Nanobody design against diatom prefoldin subunit 2

The starting design is a 121-residue nanobody that sits on prefoldin subunit 2 from Bacillariophyta (diatoms) by way of its CDR3 loop. The target sequence may be a single domain of the protein, and numbering is sequential along each chain, with no antibody scheme applied.

Target: MSTDGRPLDENAVLVKYKELTAECSNLVNKITELEQDRNEHKLVEETLKPLDPNRRAFRLVGGVLVERTVGEVLPSVASNRSNLDEVIKNLEARLETKQKETAAWKAKYNIKTAEEAEAMRKQQMMAQQQSN

Starting nanobody: QVQLVETGGGSVQAGDSLTLSCAASERGFPLINMGWYRQVPGKEREPVAALSIRSGRTNYADSVEGRFTISRDNAKNTMYLRMSSLKPEDTAVYYCAAKYGFLLGIVLDYWGQGTQVTVSS

Modelled complex:
Amino acid sequence: MSTDGRPLDENAVLVKYKELTAECSNLVNKITELEQDRNEHKLVEETLKPLDPNRRAFRLVGGVLVERTVGEVLPSVASNRSNLDEVIKNLEARLETKQKETAAWKAKYNIKTAEEAEAMRKQQMMAQQQSN
Amino acid sequence: QVQLVETGGGSVQAGDSLTLSCAASERGFPLINMGWYRQVPGKEREPVAALSIRSGRTNYADSVEGRFTISRDNAKNTMYLRMSSLKPEDTAVYYCAAKYGFLLGIVLDYWGQGTQVTVSS
Repeated sequence: MSTDGRPLDENAVLVKYKELTAECSNLVNKITELEQDRNEHKLVEETLKPLDPNRRAFRLVGGVLVERTVGEVLPSVASNRSNLDEVIKNLEARLETKQKETAAWKAKYNIKTAEEAEAMRKQQMMAQQQSN
Repeated sequence: QVQLVETGGGSVQAGDSLTLSCAASERGFPLINMGWYRQVPGKEREPVAALSIRSGRTNYADSVEGRFTISRDNAKNTMYLRMSSLKPEDTAVYYCAAKYGFLLGIVLDYWGQGTQVTVSS
């Protein structure tokens, strides 16, 4: 115990809990952004896949149409989608690890969320009313 | 799948007018531009007129400028080519073409089956 176990130790526990939950939220947000990007690639991949590889497919780059073929464009779209899948998988593993760490910290120090504390308060009030 | 259907082709005399129509089937992706091309047997398909959907800009081949007008009716999803002062040199199969934008900056072009225009002396 440092000097007396006062606000420093108690604040440090709560600060770390808030940091852990913020890290989880940040990972969720990043995964969501990348999933949108990955889903766009998948839709384009599905659109191009049945087409003749020699069919013209332009790339619009900075307002300029660059002539390509489906056979030139599809592999790069599929590769980018595959890379996004891998990055998302790695972020999901990090999120799972961080979620377990957050849950362990919460349990270790008996931390209650606002919703949990409100539910306990309501149950206590109902028990007082019943006991008279 | 996008389908483009041309109508309005036919045989006319030099000096006459003719209007071609191109109806596009519905698509969920934005139309980038539309245009008309023509092909004389044994020659390559050549551009005639183009319309940018967003800006409304038109572009014409030198051989038809001042005589042909491209326009579009958004309510009917139909493009038109009004051809005035027709010459025998305008005899060709006329094709409607459209470019549609997809995600990731990819653009595909689609073509109609063509309609014959014949201009007699």

CDR3 runs along the edge of a target strand, with binder G105 and V107 making backbone hydrogen bonds to target L60 and F58. On one side, binder F102, L103, L104, I106 and L108 face a largely helical surface that includes target E40, H41, V44, T47, L48 and V73. On the other, binder K99 and V107 rest against target F58 and L65. Binder D109 and Y110 meet the target's R55 and R56.

All structures and binding changes described here are computed, and none has been measured. Each mutant is made from the best design so far, called the incumbent, and compared with it. All changes are in the nanobody.

The mutant carrying G105V and L108F is predicted to bind far worse than the starting design, and it cannot be placed reliably on the target. Binder G105 pairs with the backbone of target L60, where a branched valine may be hard to accommodate. Binder L108 fits against target L48 and A57, where a rigid aromatic ring may be too bulky. Either change could be responsible.

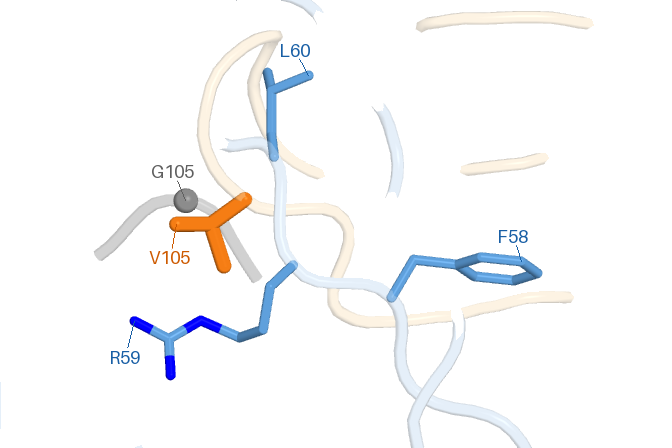
G105V laid onto the starting pose near target F58, R59 and L60, with the old side chain gray, the new one orange and the target's residues blue. Only one of the repeated predictions is pictured each time, with dashes for its possible hydrogen bonds; the discussion ignores those that don't recur across predictions.

K99M is computed to be strongly unfavorable, again leaving no dependable model of the complex. Binder K99 lies across target F58 and L65, as the hydrocarbon stem of a lysine readily can. Methionine ought to offer a similar surface, so the contacts do not explain the loss.

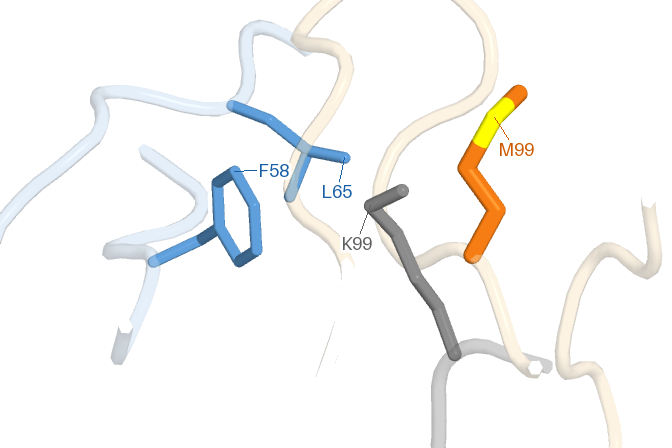
K99M laid onto the starting pose beside target F58 and L65.

Together, D109S and Y110T are expected to hurt badly, and the mutant's position on the target is uncertain. In the incumbent, binder D109 forms a salt bridge with target R56, hydrogen-bonds to R55 through the backbone and touches F58, while binder Y110 leans on target R55. Serine and threonine supply neither a negative charge nor a broad ring to lie against arginine. This end of the loop probably helps to position the rest, though the two changes cannot be separated.

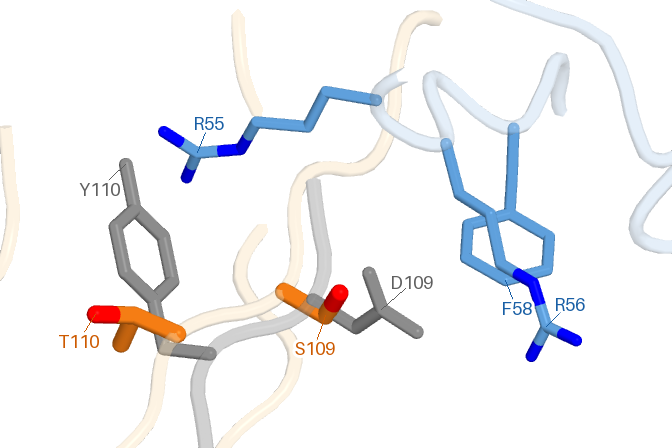
D109S and Y110T with target R55, R56 and F58.

F29Y, in CDR1, is predicted to be neutral. Neither phenylalanine nor tyrosine makes a lasting contact with the target here, so the added hydroxyl has no evident partner. The starting design remains the incumbent.

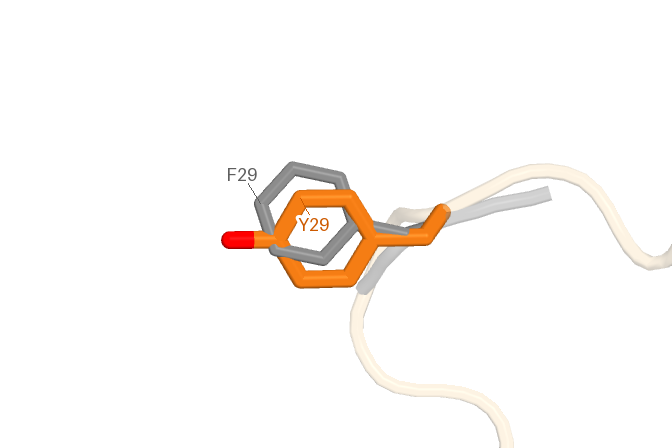
F29Y, with no target residue near enough to be drawn.

With F102I, predicted affinity is higher. The phenylalanine touches only target T47, whereas isoleucine reaches both T47 and L48. Binder F29 also comes against target L43, and binder L103 against target V44. A compact, branched side chain seems to settle more closely into this helix surface than a flat ring does, perhaps bringing its neighbors along. F102I is carried forward in the new incumbent.

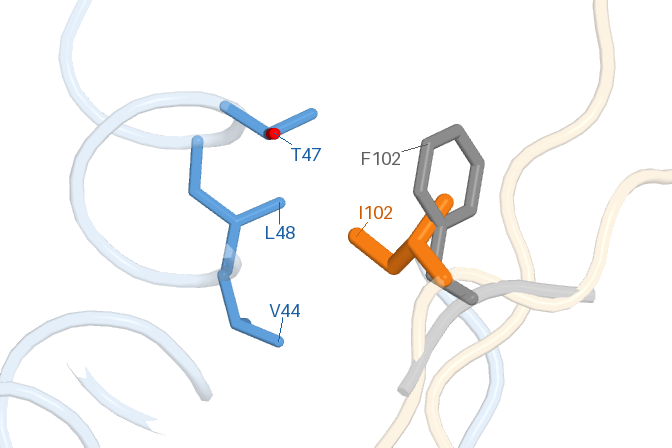
F102I with target V44, T47 and L48.

The pair L104T and I106N is predicted to be highly deleterious, with no trustworthy binding arrangement. In the incumbent, binder L104 lies against target H41 and V44, and binder I106 against target R59 and V73. Both replacements put polar groups where hydrocarbon meets the target. Burying such groups without hydrogen-bond partners is costly, which is a plausible cause, although the share of each change is unknown.

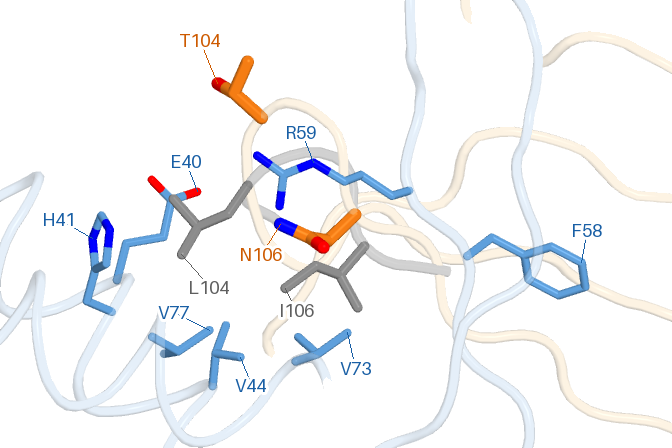
L104T and I106N among target E40, H41, V44, F58, R59, V73 and V77.

F29Y, now on the F102I background, leaves predicted binding about the same. Binder F29 rests on target L43 in this incumbent, while the tyrosine only grazes T47. Binder K99 also ends up near the like charge of target R56. Position 29 appears to be at the rim of the interface, where one light contact can replace another, and the change is not kept.

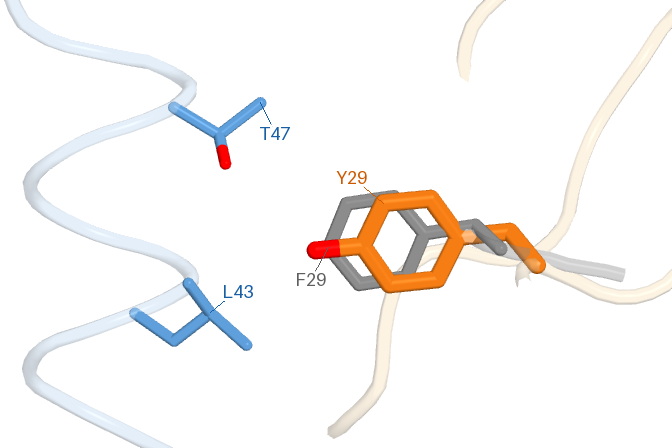
F29Y near target L43 and T47.

L103N is expected neither to help nor to hurt. Binder L103 touches target E40, L43 and V44, and asparagine retains only the contact with E40. Since the hydrophobic contacts go at no clear cost, the leucine probably contributes little despite the surface it covers. The incumbent stands.

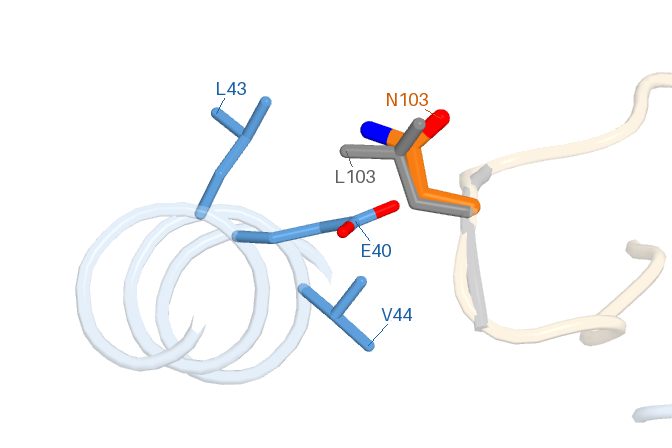
L103N with target E40, L43 and V44.

For I106V, predicted affinity is essentially unchanged. Valine keeps the isoleucine's contacts with target R59 and V73 and adds V44 and L48, while binder I102 loses its contact with target L48. The slightly smaller side chain is still branched and hydrophobic, and it seems to redistribute the packing without improving it. Isoleucine stays.

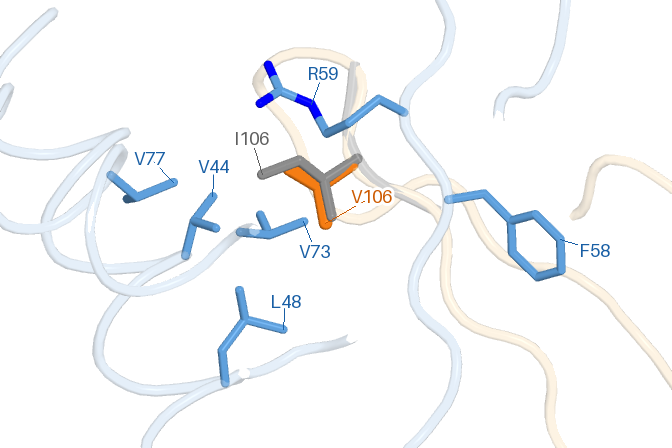
I106V among target V44, L48, F58, R59, V73 and V77.

The K99R mutant is predicted to bind worse. Where lysine lies against target F58 and L65, arginine only brushes them. Binder F29 gains a contact with target T47, but binder V107 comes off target F58, binder L108 comes off target L51, and the salt bridge from binder D109 to target R56 disappears. The charge is still positive, so the likelier problem is the broad guanidinium group, which may unsettle the neighboring stretch of CDR3.

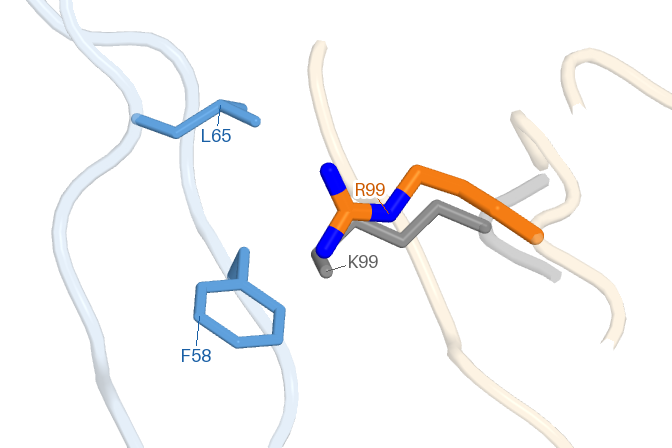
K99R beside target F58 and L65.

L108V is computed to be very unfavorable. In the incumbent, binder L108 reaches into a hydrophobic recess formed by target L48, L51 and A57. Valine loses these contacts and touches R55 instead. Next to it, binder D109 trades its backbone hydrogen bond to target R55 for backbone pairing and side-chain contact with R56, and binder F29 meets target T47. Valine is apparently too short to fill the recess, and this single change shows that being hydrophobic is not enough here.

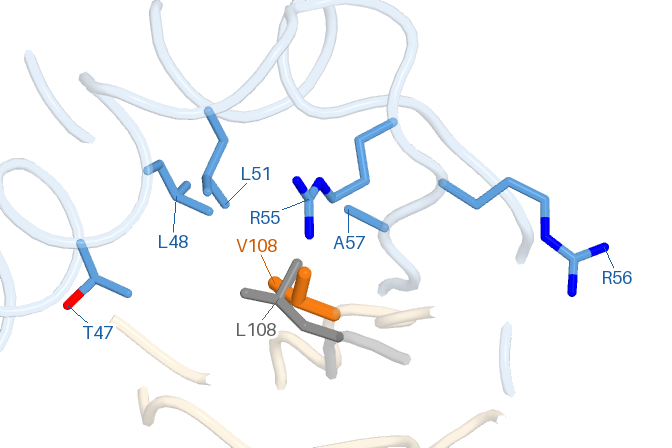
L108V with target T47, L48, L51, R55, R56 and A57.

I32V, in CDR1, has no appreciable effect on predicted binding. Neither side chain stays in contact with the target, so removing a methyl group presumably leaves the interface as it is. The incumbent still carries F102I alone.

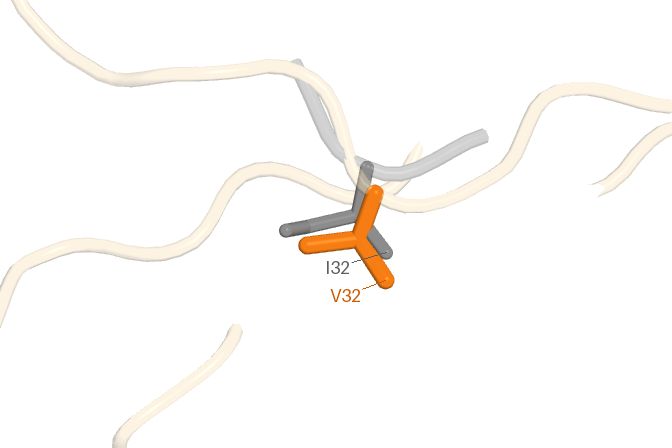
I32V, with no target residue within drawing range.

The combination of P30R and L103G is predicted to be beneficial. Position 30, in CDR1, makes no sustained target contact as either proline or arginine. At 103, leucine's contacts with target E40, L43 and V44 give way to a glancing approach to E40 and V44. Meanwhile binder I102 gains target V44, binder L104 gains a backbone hydrogen bond to target E40, and binder F29 moves from target L43 to T47.

Glycine may give the loop the room and flexibility to sit closer to the helix, which would fit the earlier sign that the leucine is dispensable. Replacing the proline could also act indirectly through CDR1, however, so neither change can take the credit alone. Both join F102I in the new incumbent.

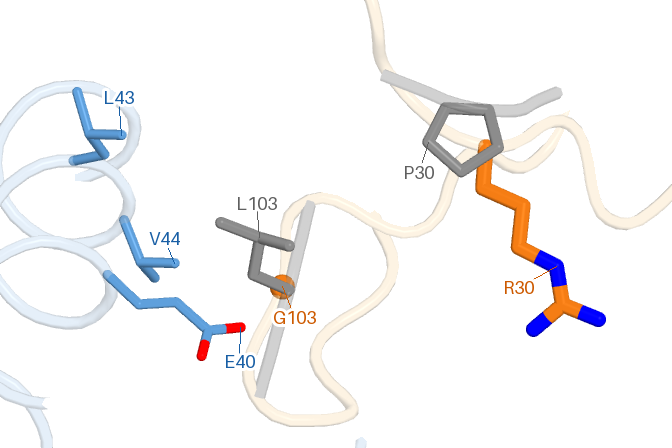
P30R and L103G, shown with target E40, L43 and V44.

F29Y with K99M is predicted to be neutral against this incumbent. The tyrosine hydrogen-bonds to target T47, which phenylalanine simply touches. Methionine keeps the contacts with target F58 and L65 and removes the positive charge that binder K99 holds near target R56. Both look like useful chemistry, yet they bring no net gain and are not kept. The contrast with K99M in the starting design suggests that the improved loop tolerates methionine better, unless the tyrosine is compensating.

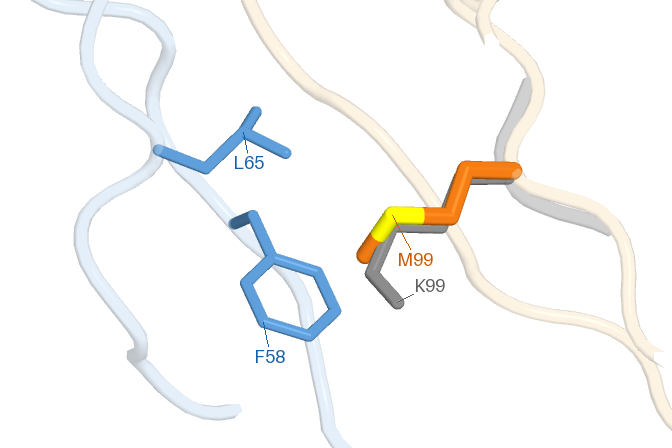
K99M beside target F58 and L65, in the mutant that also carries F29Y.

With L108D, predicted affinity is far lower. Aspartate gives up the leucine's contacts with target L48, L51 and A57 and forms a salt bridge with R55, while binder I102 loses target V44. As with valine, the side chain at 108 ends up at R55 and away from the recess. An ion pair at the edge of the site seems a poor exchange for buried hydrophobic surface.

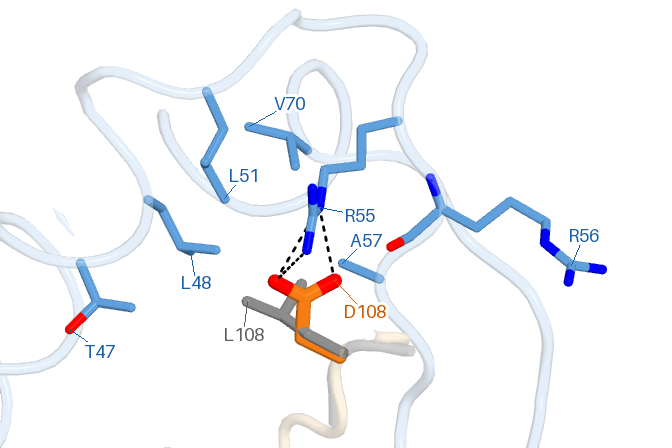
L108D with target T47, L48, L51, R55, R56, A57 and V70.

G105H and I106L together are expected to hurt severely. Histidine preserves the backbone hydrogen bond to target L60, but the side chain at 106 shifts from target V73 to L48. Binder I102 loses target L48 and binder L104 loses target H41 and V44, with only a contact between binder Y110 and target R55 in return. The loop appears to keep its strand pairing while loosening from the helix. Added bulk at 105, different branching at 106, or both could be the cause.

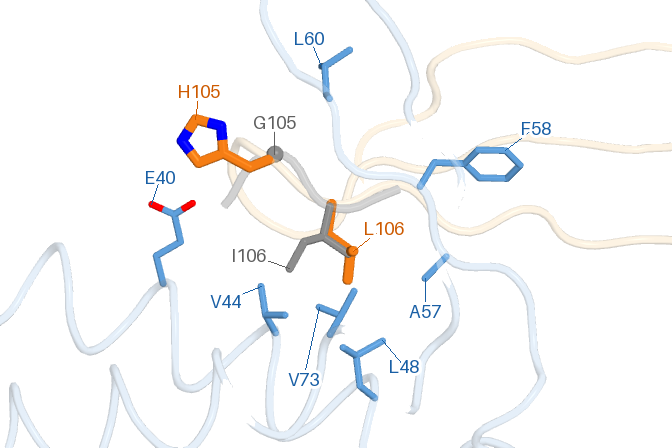
G105H and I106L among target E40, V44, L48, A57, F58, L60 and V73.

The mutant carrying I53A and K99M is predicted to bind about as well as the incumbent. Position 53, in CDR2, has no persistent target contact before or after. Methionine again covers target F58 and L65 without the charge near R56, and binder L108 and D109 gain a contact and a salt bridge, respectively, with target R55. Methionine is thus tolerated without F29Y, which suggests that its effect depends on the background. Neither change is kept.

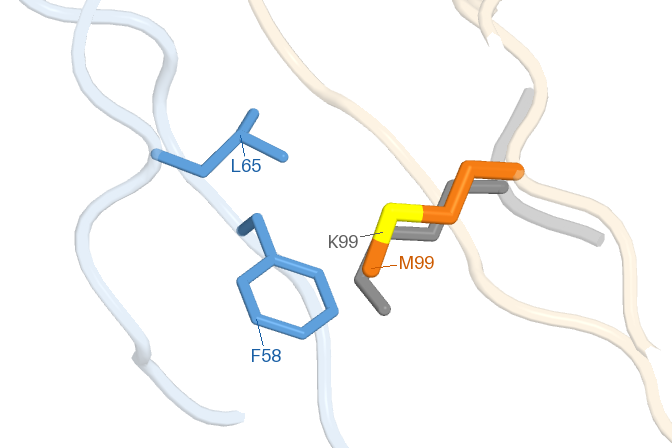
K99M beside target F58 and L65, in the mutant that also carries I53A.

The best design overall carries P30R, F102I and L103G. It is predicted to bind far better than the starting design, and its interface is modelled with confidence.

Final nanobody: QVQLVETGGGSVQAGDSLTLSCAASERGFRLINMGWYRQVPGKEREPVAALSIRSGRTNYADSVEGRFTISRDNAKNTMYLRMSSLKPEDTAVYYCAAKYGIGLGIVLDYWGQGTQVTVSS

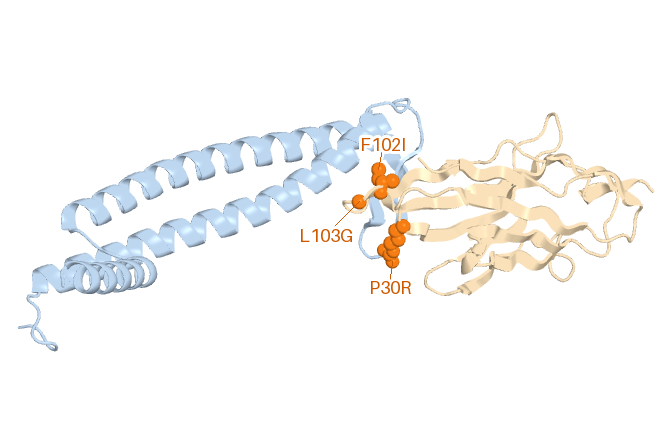
The whole final complex, with the target pale blue, the binder pale orange and the side chains that differ from the start as orange spheres.

The predictions favor a CDR3 that pairs with the target's strand through the backbones of binder G105 and V107 while laying aliphatic side chains against the helices. Leucine at 108, in the recess of target L48, L51 and A57, is the clearest requirement, since shorter or charged replacements are strongly disfavored. Isoleucine is preferred to phenylalanine at 102, against target V44, T47 and L48, and isoleucine or valine suits 106, near target V73. Leucine at 104, glycine at 105, aspartate at 109 opposite target R56, and tyrosine at 110 are best retained, though the evidence for each comes from paired changes.

Over target F58 and L65, the predictions favor binder V107 alongside a slender side chain at 99: lysine is the safe choice, methionine is tolerated only in the improved background, and arginine is to be avoided. Position 103 needs no large side chain, and glycine there is favored in combination with R30. The changes tried at 29, 32 and 53 offer no predicted gain. Above all, the predictions argue against trading the loop's hydrophobic packing for polar groups, even when a new salt bridge results.